# Editing a minibinder against a Marinococcus protein

The target is a pyridoxamine 5'-phosphate oxidase N-terminal domain-containing protein from Marinococcus, possibly represented by a single domain.

Target sequence: MASRVFDELPEEIVYLLKQEQYVTVSTINQKNSTPDIHAVSWVYASSSRMLRFAVDARASVMKNLRAAPGMAMTVIGGGTTYSIAGRGKILTTEVNGISFPLAIIEVEVVEVKDVMFYGSRMISGPVFEKTYDLEAADELDNKVLEAMKKTQ

Starting minibinder sequence: RRSRRERFRRLKRRPLNQIEQIIRAIERRDDDDSIREGFNIFLALLELFSEDDFREFAREIKALFNEAIEEYKRDPEEALRKLRRLRRILR

Co-folded model of the target and the binder:
Amino acid sequence: MASRVFDELPEEIVYLLKQEQYVTVSTINQKNSTPDIHAVSWVYASSSRMLRFAVDARASVMKNLRAAPGMAMTVIGGGTTYSIAGRGKILTTEVNGISFPLAIIEVEVVEVKDVMFYGSRMISGPVFEKTYDLEAADELDNKVLEAMKKTQ
Amino acid sequence: RRSRRERFRRLKRRPLNQIEQIIRAIERRDDDDSIREGFNIFLALLELFSEDDFREFAREIKALFNEAIEEYKRDPEEALRKLRRLRRILR
């Protein structure tokens, strides 16, 4: 039987995360020690062991990551559901050319698990659409993606 | 083909709708993350004002908007008053 636990992202997930993708990010709420879940679309895998995501620098996920770097990300893709355990490091809270304070978090991948329930496979990934303006959304998304690629 | 006035009116339509949604979100006491995402959408919509005169207008609106939301958590009623004033300006 194939292993369900890996120490790096599968190749097809690295490819999937080269562009905007619906994912969830879970971080530790310090008030009650329970996980928070945040839906994120600005994600970028720089390698099989390193990925990035972006949020507003004032989002609640930032408070949680400052207190504790342990986090998880869920990716629905590759015919399954992956749980990515990692450690988040805040690279910046400000990006030139973006009208609001944007944070970029780098995630060191610790463990990847195929967590799909037995006897099933995922036949399609999540699909979403922008509800405001496609040109404004495309322009912002491109700026954020470029920032995630270029931030040291 | 389209008059300058018509293009300006079209550009204002979505920011006007967005500021209305922001006002309602603050009145409902939606969570901070959701409200701030609404702010970011408004700012993103203002980037569509690319012609010289429109860009100057958008810069002024952005300044007023940032002032209105600066302390929205501490003083939501003051933020709402400023946002409602900004809504009238956008009309």
């Amino acid at each position: 039987m194939a292993s369900r636990v890996f120490d790096e992202l599968p190749e097809e997930i690295v490819y999937l995360l080269k562009q905007e993708q619906y994912v969830t990010v879970s971080t530790i709420n310090q008030k009650n020690s329970t996980p928070d879940i945040h839906a994120v679309s600005w994600v970028y895998a720089s390698s099989s062991r390193m990925l990035r995501f972006a949020v507003d620098a004032r989002a609640s996920v930032m408070k949680n990551l400052r207190a504790a770097p342990g986090m998880a990300m869920t990716v629905i893709g590759g015919g399954t559901t992956y749980s990515i355990a990692g450690r988040g490091k805040i690279l910046t809270t400000e990006v030139n050319g973006i009208s609001f304070p944007l944070a970029i978090i780098e995630v060191e991948v610790v463990e990847v698990k195929d967590v799909m329930f037995y006897g099933s496979r995922m036949i399609s990934g999540p699909v979403f659409e922008k509800t405001y303006d496609l040109e404004a959304a495309d322009e912002l998304d491109n700026k954020v993606l470029e920032a995630m690629k270029k931030t040291q | 083909r389209r008059s300058r006035r018509e293009r300006f009116r079209r550009l204002k339509r979505r920011p006007l709708n967005q500021i209305e949604q922001i006002i309602r979100a603050i009145e409902r006491r939606d969570d901070d993350d959701s409200i701030r995402e609404g702010f970011n959408i408004f700012l993103a919509l203002l980037e569509l004002f690319s012609e010289d005169d429109f860009r100057e207008f958008a810069r002024e609106i952005k300044a007023l908007f940032n002032e209105a939301i600066e302390e929205y958590k501490r003083d939501p009623e003051e933020a709402l008053r400023k946002l409602r004033r900004l809504r009238r300006i956008l009309r």

All structures and outcomes here are computed predictions, and none has been tested by experiment.

1. The first mutant changes I to P at position 41, in the binder's second helix. The starting design, which serves as the running best, cannot be placed on the target with confidence, so I41 has no contacts to assign. The edit is computed to be unfavorable. The mutant has no dependable placement either. Proline lacks the backbone amide hydrogen that a helix needs for its hydrogen bonding, so distortion of the helix is a plausible cause.

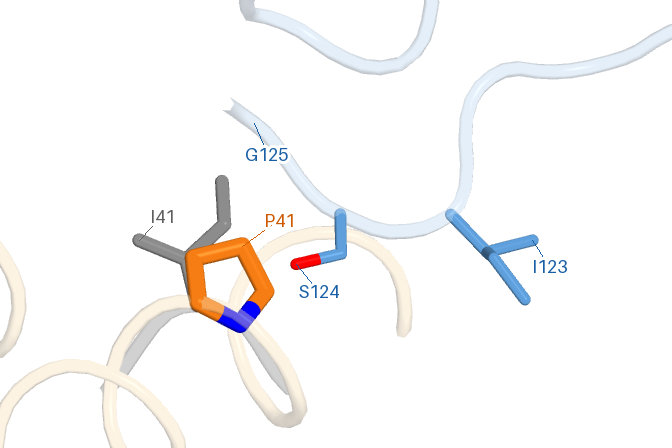
I to P at binder position 41 near target I123, S124 and G125, with the old binder overlaid on the new pose, the old side chain in gray, the new one in orange and target residues in blue. The close-ups each come from a single predicted structure, whose polar contacts are dashed; the text counts only contacts that most of the models share.

2. This mutant carries L to Y at position 43, in the same helix, where the leucine has no established partner on the target. Compared with the running best, tyrosine is computed to be unfavorable. It replaces a branched aliphatic group with a larger ring bearing a hydroxyl, but the binding mode remains uncertain and no contact explains the result.

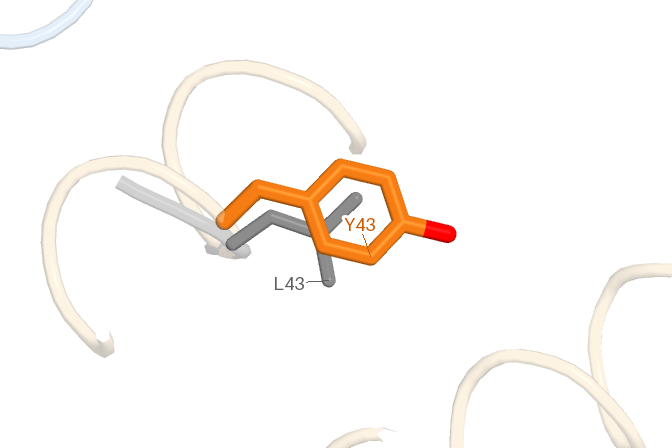
L to Y at binder position 43, with the old binder overlaid on the new pose and no target residue close enough to be drawn.

3. Farther along the second helix, the edit is L to E at position 48. What L48 touches in the starting design is unknown. The change is computed to be unfavorable, and the complex stays poorly defined. Glutamate puts a negative charge where there was a hydrophobic side chain, which could be costly if the position needs to be partly buried.

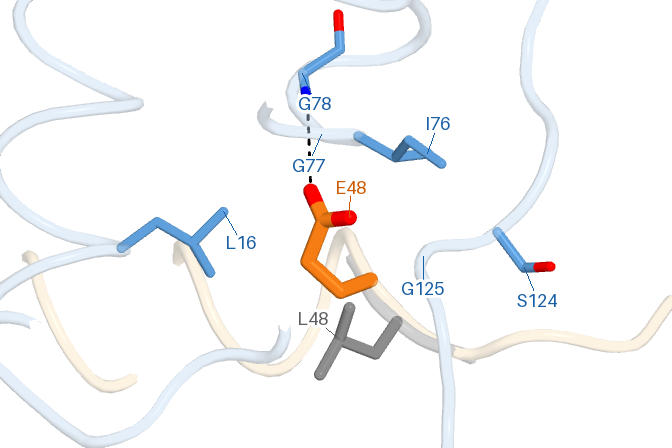
L to E at binder position 48, with the old binder overlaid on the new pose, near target L16, I76, G77, G78, S124 and G125.

4. The same leucine, still without known contacts, is the subject of L to F at position 48. This too is computed to be unfavorable, with no reliable pose. Phenylalanine is hydrophobic, so charge cannot account for both results at this position. Leucine's size and shape, or its strong tendency to form helices, may suit the site better than either replacement.

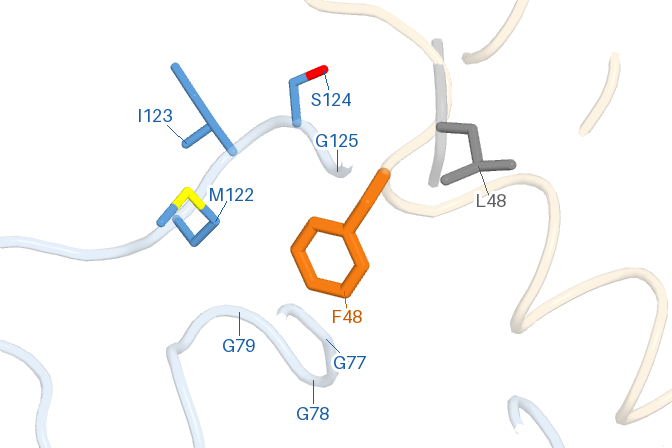
L to F at binder position 48, with the old binder overlaid on the new pose, near target G77 to G79 and M122 to G125.

5. The next edit is D to A at position 33, near the beginning of the second helix. No target contact can be assigned to the aspartate in the running best. Removing its carboxylate is computed to be unfavorable. The mutant's position on the target is also unresolved, so the reason is open. Aspartate often stabilizes the first turn of a helix, and alanine may give up that benefit.

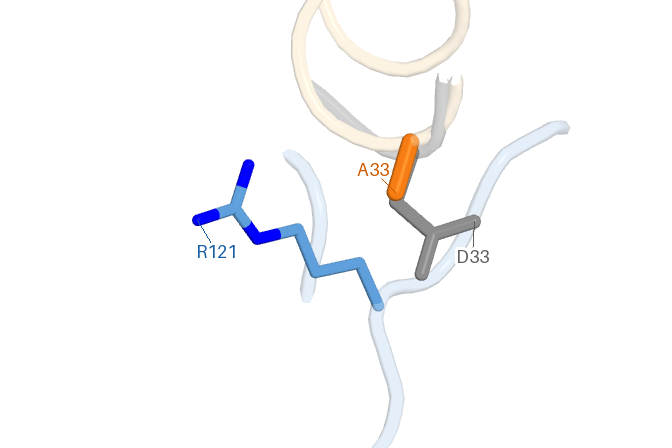
D to A at binder position 33, with the old binder overlaid on the new pose, near target R121.

6. This mutant has N to S at position 40, midway along the second helix, where the asparagine has no identified partner. Serine is computed to be unfavorable here, and the model again yields no trustworthy arrangement of the two proteins. Serine is shorter and offers fewer hydrogen-bonding groups than asparagine, although no specific lost interaction can be named.

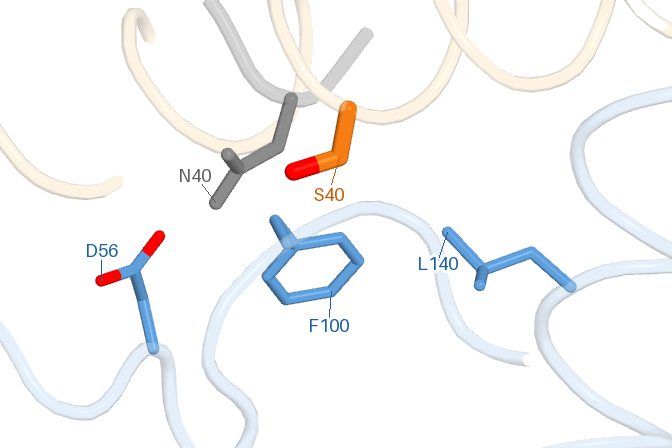
N to S at binder position 40, with target D56, F100 and L140.

7. In the binder's third helix, the edit is K to G at position 62. The lysine has no known contact with the target. The result is computed to be unfavorable, and the starting design remains the running best. The mutant's pose is too uncertain to interpret. Glycine makes a backbone more flexible and usually destabilizes a helix, so the cost may lie in the binder's own fold.

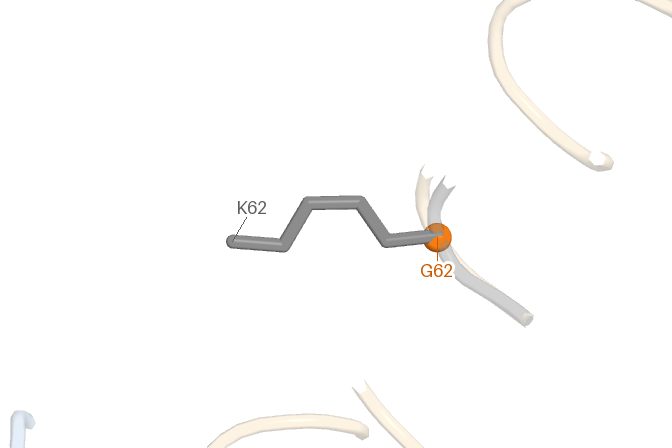
K to G at binder position 62, with the old binder overlaid on the new pose and no target residue within drawing range.

8. Back in the second helix, the mutant carries R to Y at position 36. Like the rest of the starting design, R36 has no defined contacts. The edit is computed to be strongly favorable, and this mutant becomes the running best. The binder now has a confident pose, in which Y36 lies against R58 in a target loop. An aromatic ring offers a broad surface to an arginine side chain, whereas the original arginine would bring one positive charge up to another. Relieving that repulsion and adding a ring may together allow the helix to settle.

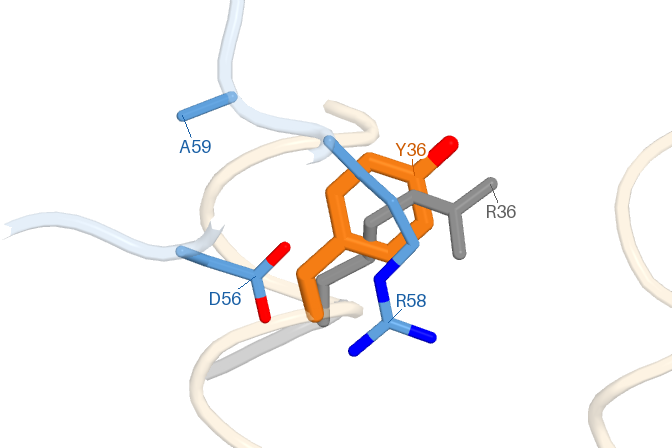
R to Y at binder position 36, with target D56, R58 and A59.

9. With Y36 in place, the next edit is N to H at position 40. In the running best, N40 hydrogen-bonds to target D56, on a strand, and to R58, while resting against target F100. Histidine is computed to be strongly unfavorable. The model can no longer place the binder reliably. Asparagine's small amide can both donate and accept hydrogen bonds, which suits a site with acidic and basic neighbors. Histidine can also do both, but its ring is bulkier and probably holds its polar atoms in the wrong places.

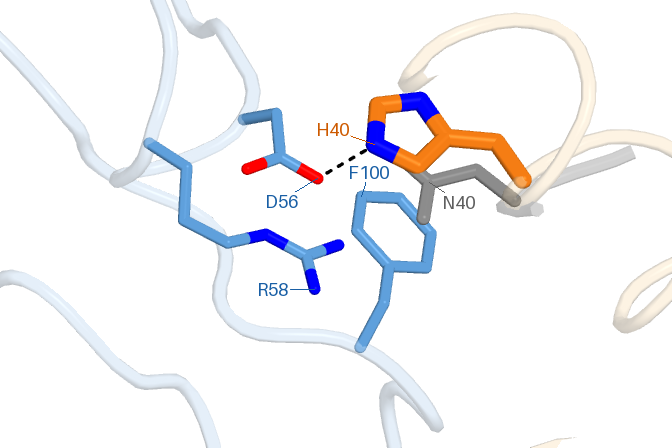
N to H at binder position 40, with target D56, R58 and F100.

10. This mutant changes Y to Q at position 36, replacing the ring that lies against target R58. The substitution is computed to be unfavorable by a wide margin, and confidence in the pose disappears. Glutamine is neutral, so simply removing the original positive charge at this position is not enough. Of arginine, glutamine and tyrosine, only tyrosine supports a defined complex, which suggests that its aromatic surface matters.

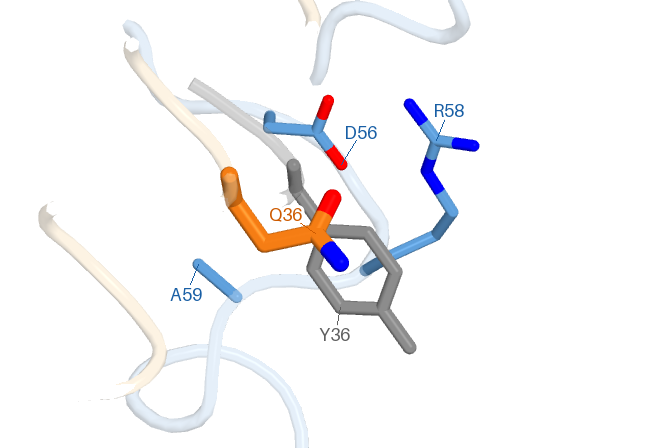
Y to Q at binder position 36, with target D56, R58 and A59.

11. The edit here is N to K at position 40, again replacing the amide that links target D56 and R58 beside F100. Lysine is computed to be highly unfavorable, leaving no dependable binding mode. It could in principle pair with D56, but it is long, cannot accept a hydrogen bond through its charged tip, and would bring a positive charge near R58. Serine, histidine and lysine all fare worse than asparagine, consistent with a site that needs a particular reach and arrangement of polar atoms.

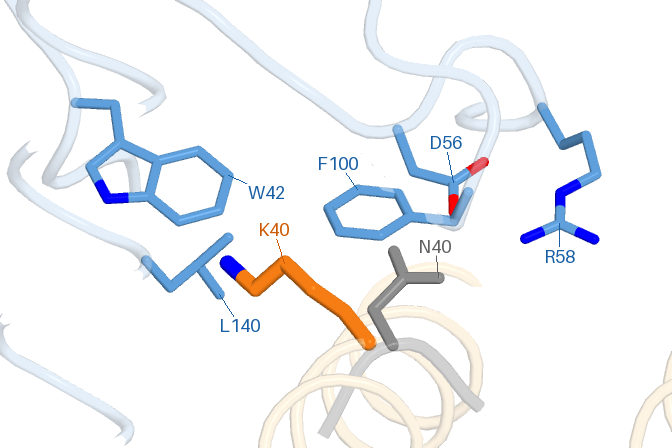
N to K at binder position 40, with target W42, D56, R58, F100 and L140.

12. The next mutant has L to Y at position 45, in the second helix. L45 sits against Y132 and D133 in another target loop. Relative to the running best, the edit is computed to be strongly unfavorable. The mutant's placement is too uncertain to give contacts. A likely explanation is that leucine fits the space beside this loop, while the longer, rigid tyrosine crowds it. The side chain that helps at position 36 does not automatically help elsewhere on the helix.

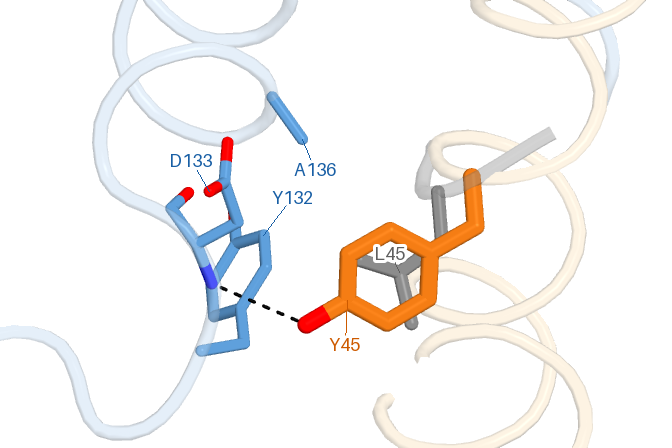
L to Y at binder position 45, with target Y132, D133 and A136.

13. This edit is E to D at position 47, toward the end of the second helix. E47 only grazes target S99, in a loop, and target E139 and K143, in a helix. Shortening the side chain is computed to be favorable, and D47 joins Y36 in the running best. The aspartate forms a hydrogen bond to S99. Since the charge is unchanged, the gain probably comes from geometry: with one methylene fewer, the carboxylate appears better placed to meet the serine.

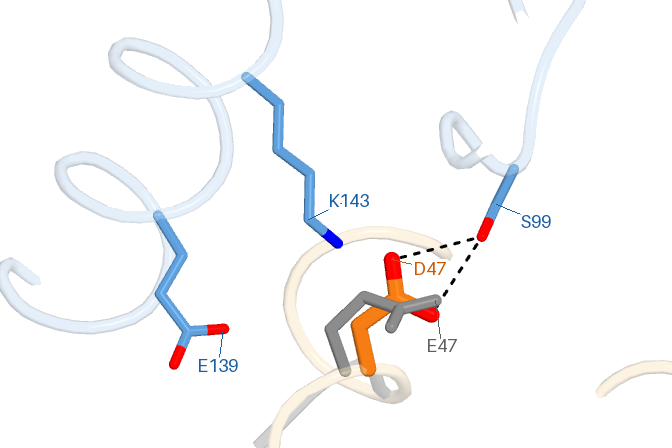
E to D at binder position 47, with target S99, E139 and K143.

14. The edit L to Y at position 45 is now made in the design containing both Y36 and D47. The leucine still contacts target Y132 and D133. Once more, tyrosine is computed to be strongly unfavorable, and the pose becomes unreliable. The same result in both backgrounds supports the idea of a local shape mismatch, one that the hydrogen bond from D47 does not offset.

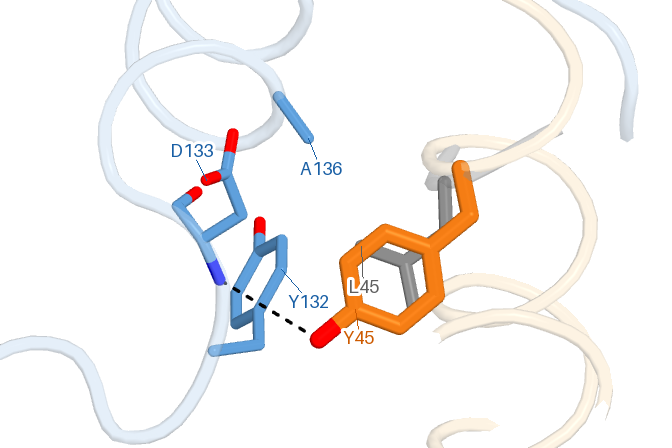
L to Y at binder position 45 in the D47 background, with target Y132, D133 and A136.

15. This mutant carries A to M at position 44, in the second helix. A44 makes only slight contact with A136 and L140 on a target helix. The larger residue is computed to be markedly unfavorable. M44 does reach target F100 and L140, but elsewhere binder R14 loses its hydrogen bond to the backbone of target Y132. One reading is that methionine acts as a wedge and shifts the binder, with the lost bond a symptom of that shift. Light contact around an alanine need not mean there is room for a long side chain.

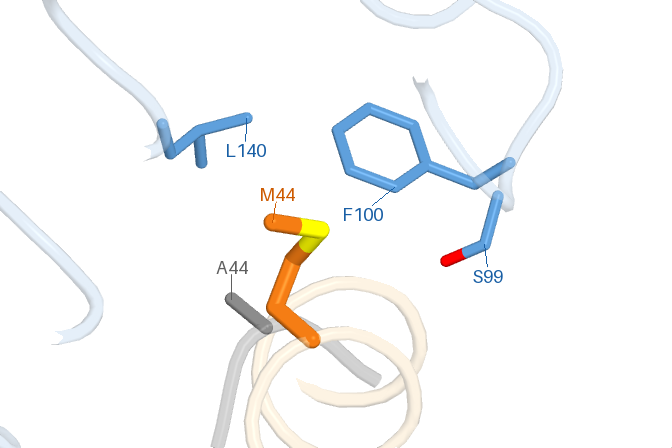
A to M at binder position 44, with target S99, F100 and L140.

16. In the binder's first helix, the edit is R to K at position 14. R14 lies against target Y132, hydrogen-bonds to its backbone and forms a salt bridge with target D133. Lysine is computed to be favorable, and the mutant becomes the running best. K14 keeps the salt bridge and now rests against D133, giving up the contacts with Y132. The backbone hydrogen bond is therefore dispensable in this model, and its loss alone is unlikely to explain the M44 result. Lysine's smaller charged group may fit more easily beside D133, though the contacts do not fully explain the gain.

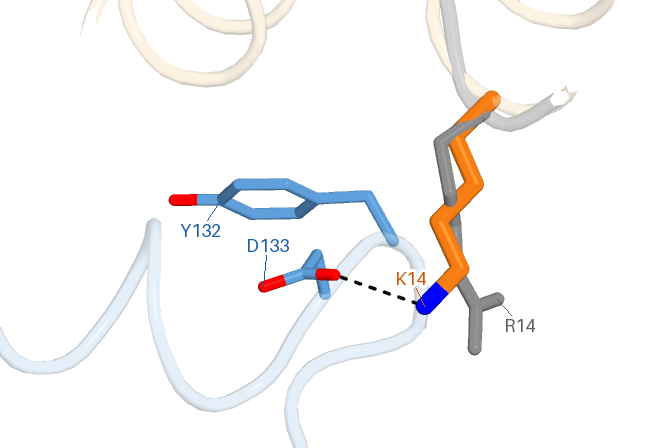
R to K at binder position 14, with target Y132 and D133.

The best design overall combines R to Y at position 36, E to D at position 47 and R to K at position 14. It has a confidently predicted interface and is computed to be far more favorable than the start.

Final minibinder sequence: RRSRRERFRRLKRKPLNQIEQIIRAIERRDDDDSIYEGFNIFLALLDLFSEDDFREFAREIKALFNEAIEEYKRDPEEALRKLRRLRRILR

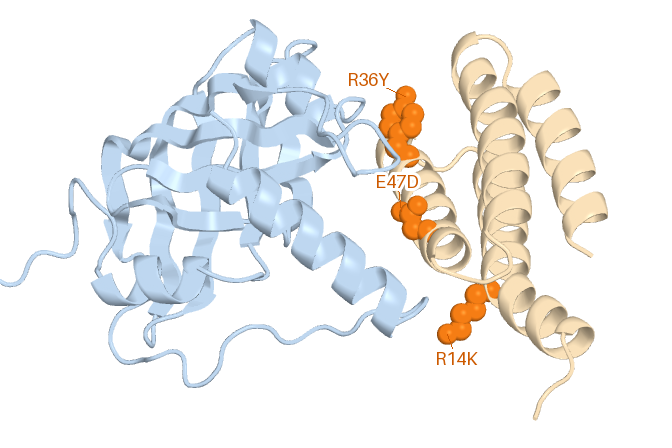
The whole final complex, with the target in pale blue, the binder in pale orange and the side chains that differ from the start as orange spheres.

The predictions favor an interface carried mainly by the binder's second helix. Its clearest requirements are an aromatic ring, Y36, against target R58, and a compact amide, N40, bonding to target D56 and R58 beside F100. They also favor a small residue at position 44, leucine at position 45 against target Y132 and D133, and a short carboxylate at position 47 for target S99. From the first helix, lysine at position 14 is preferred as the positive partner for target D133.

Other binder residues complete the modelled interface. D33 touches target A59 and S60 and hydrogen-bonds to S60, including its backbone. I41 meets target Y132, L43 meets S99, and L48 meets E135 and A136. The predictions favor keeping these, though the evidence is weaker because they were edited only before the binder had a defined pose. The changes to avoid, by the same predictions, are arginine or glutamine at position 36, serine, histidine or lysine at position 40, added bulk at positions 44 and 45, and proline or glycine within the helices.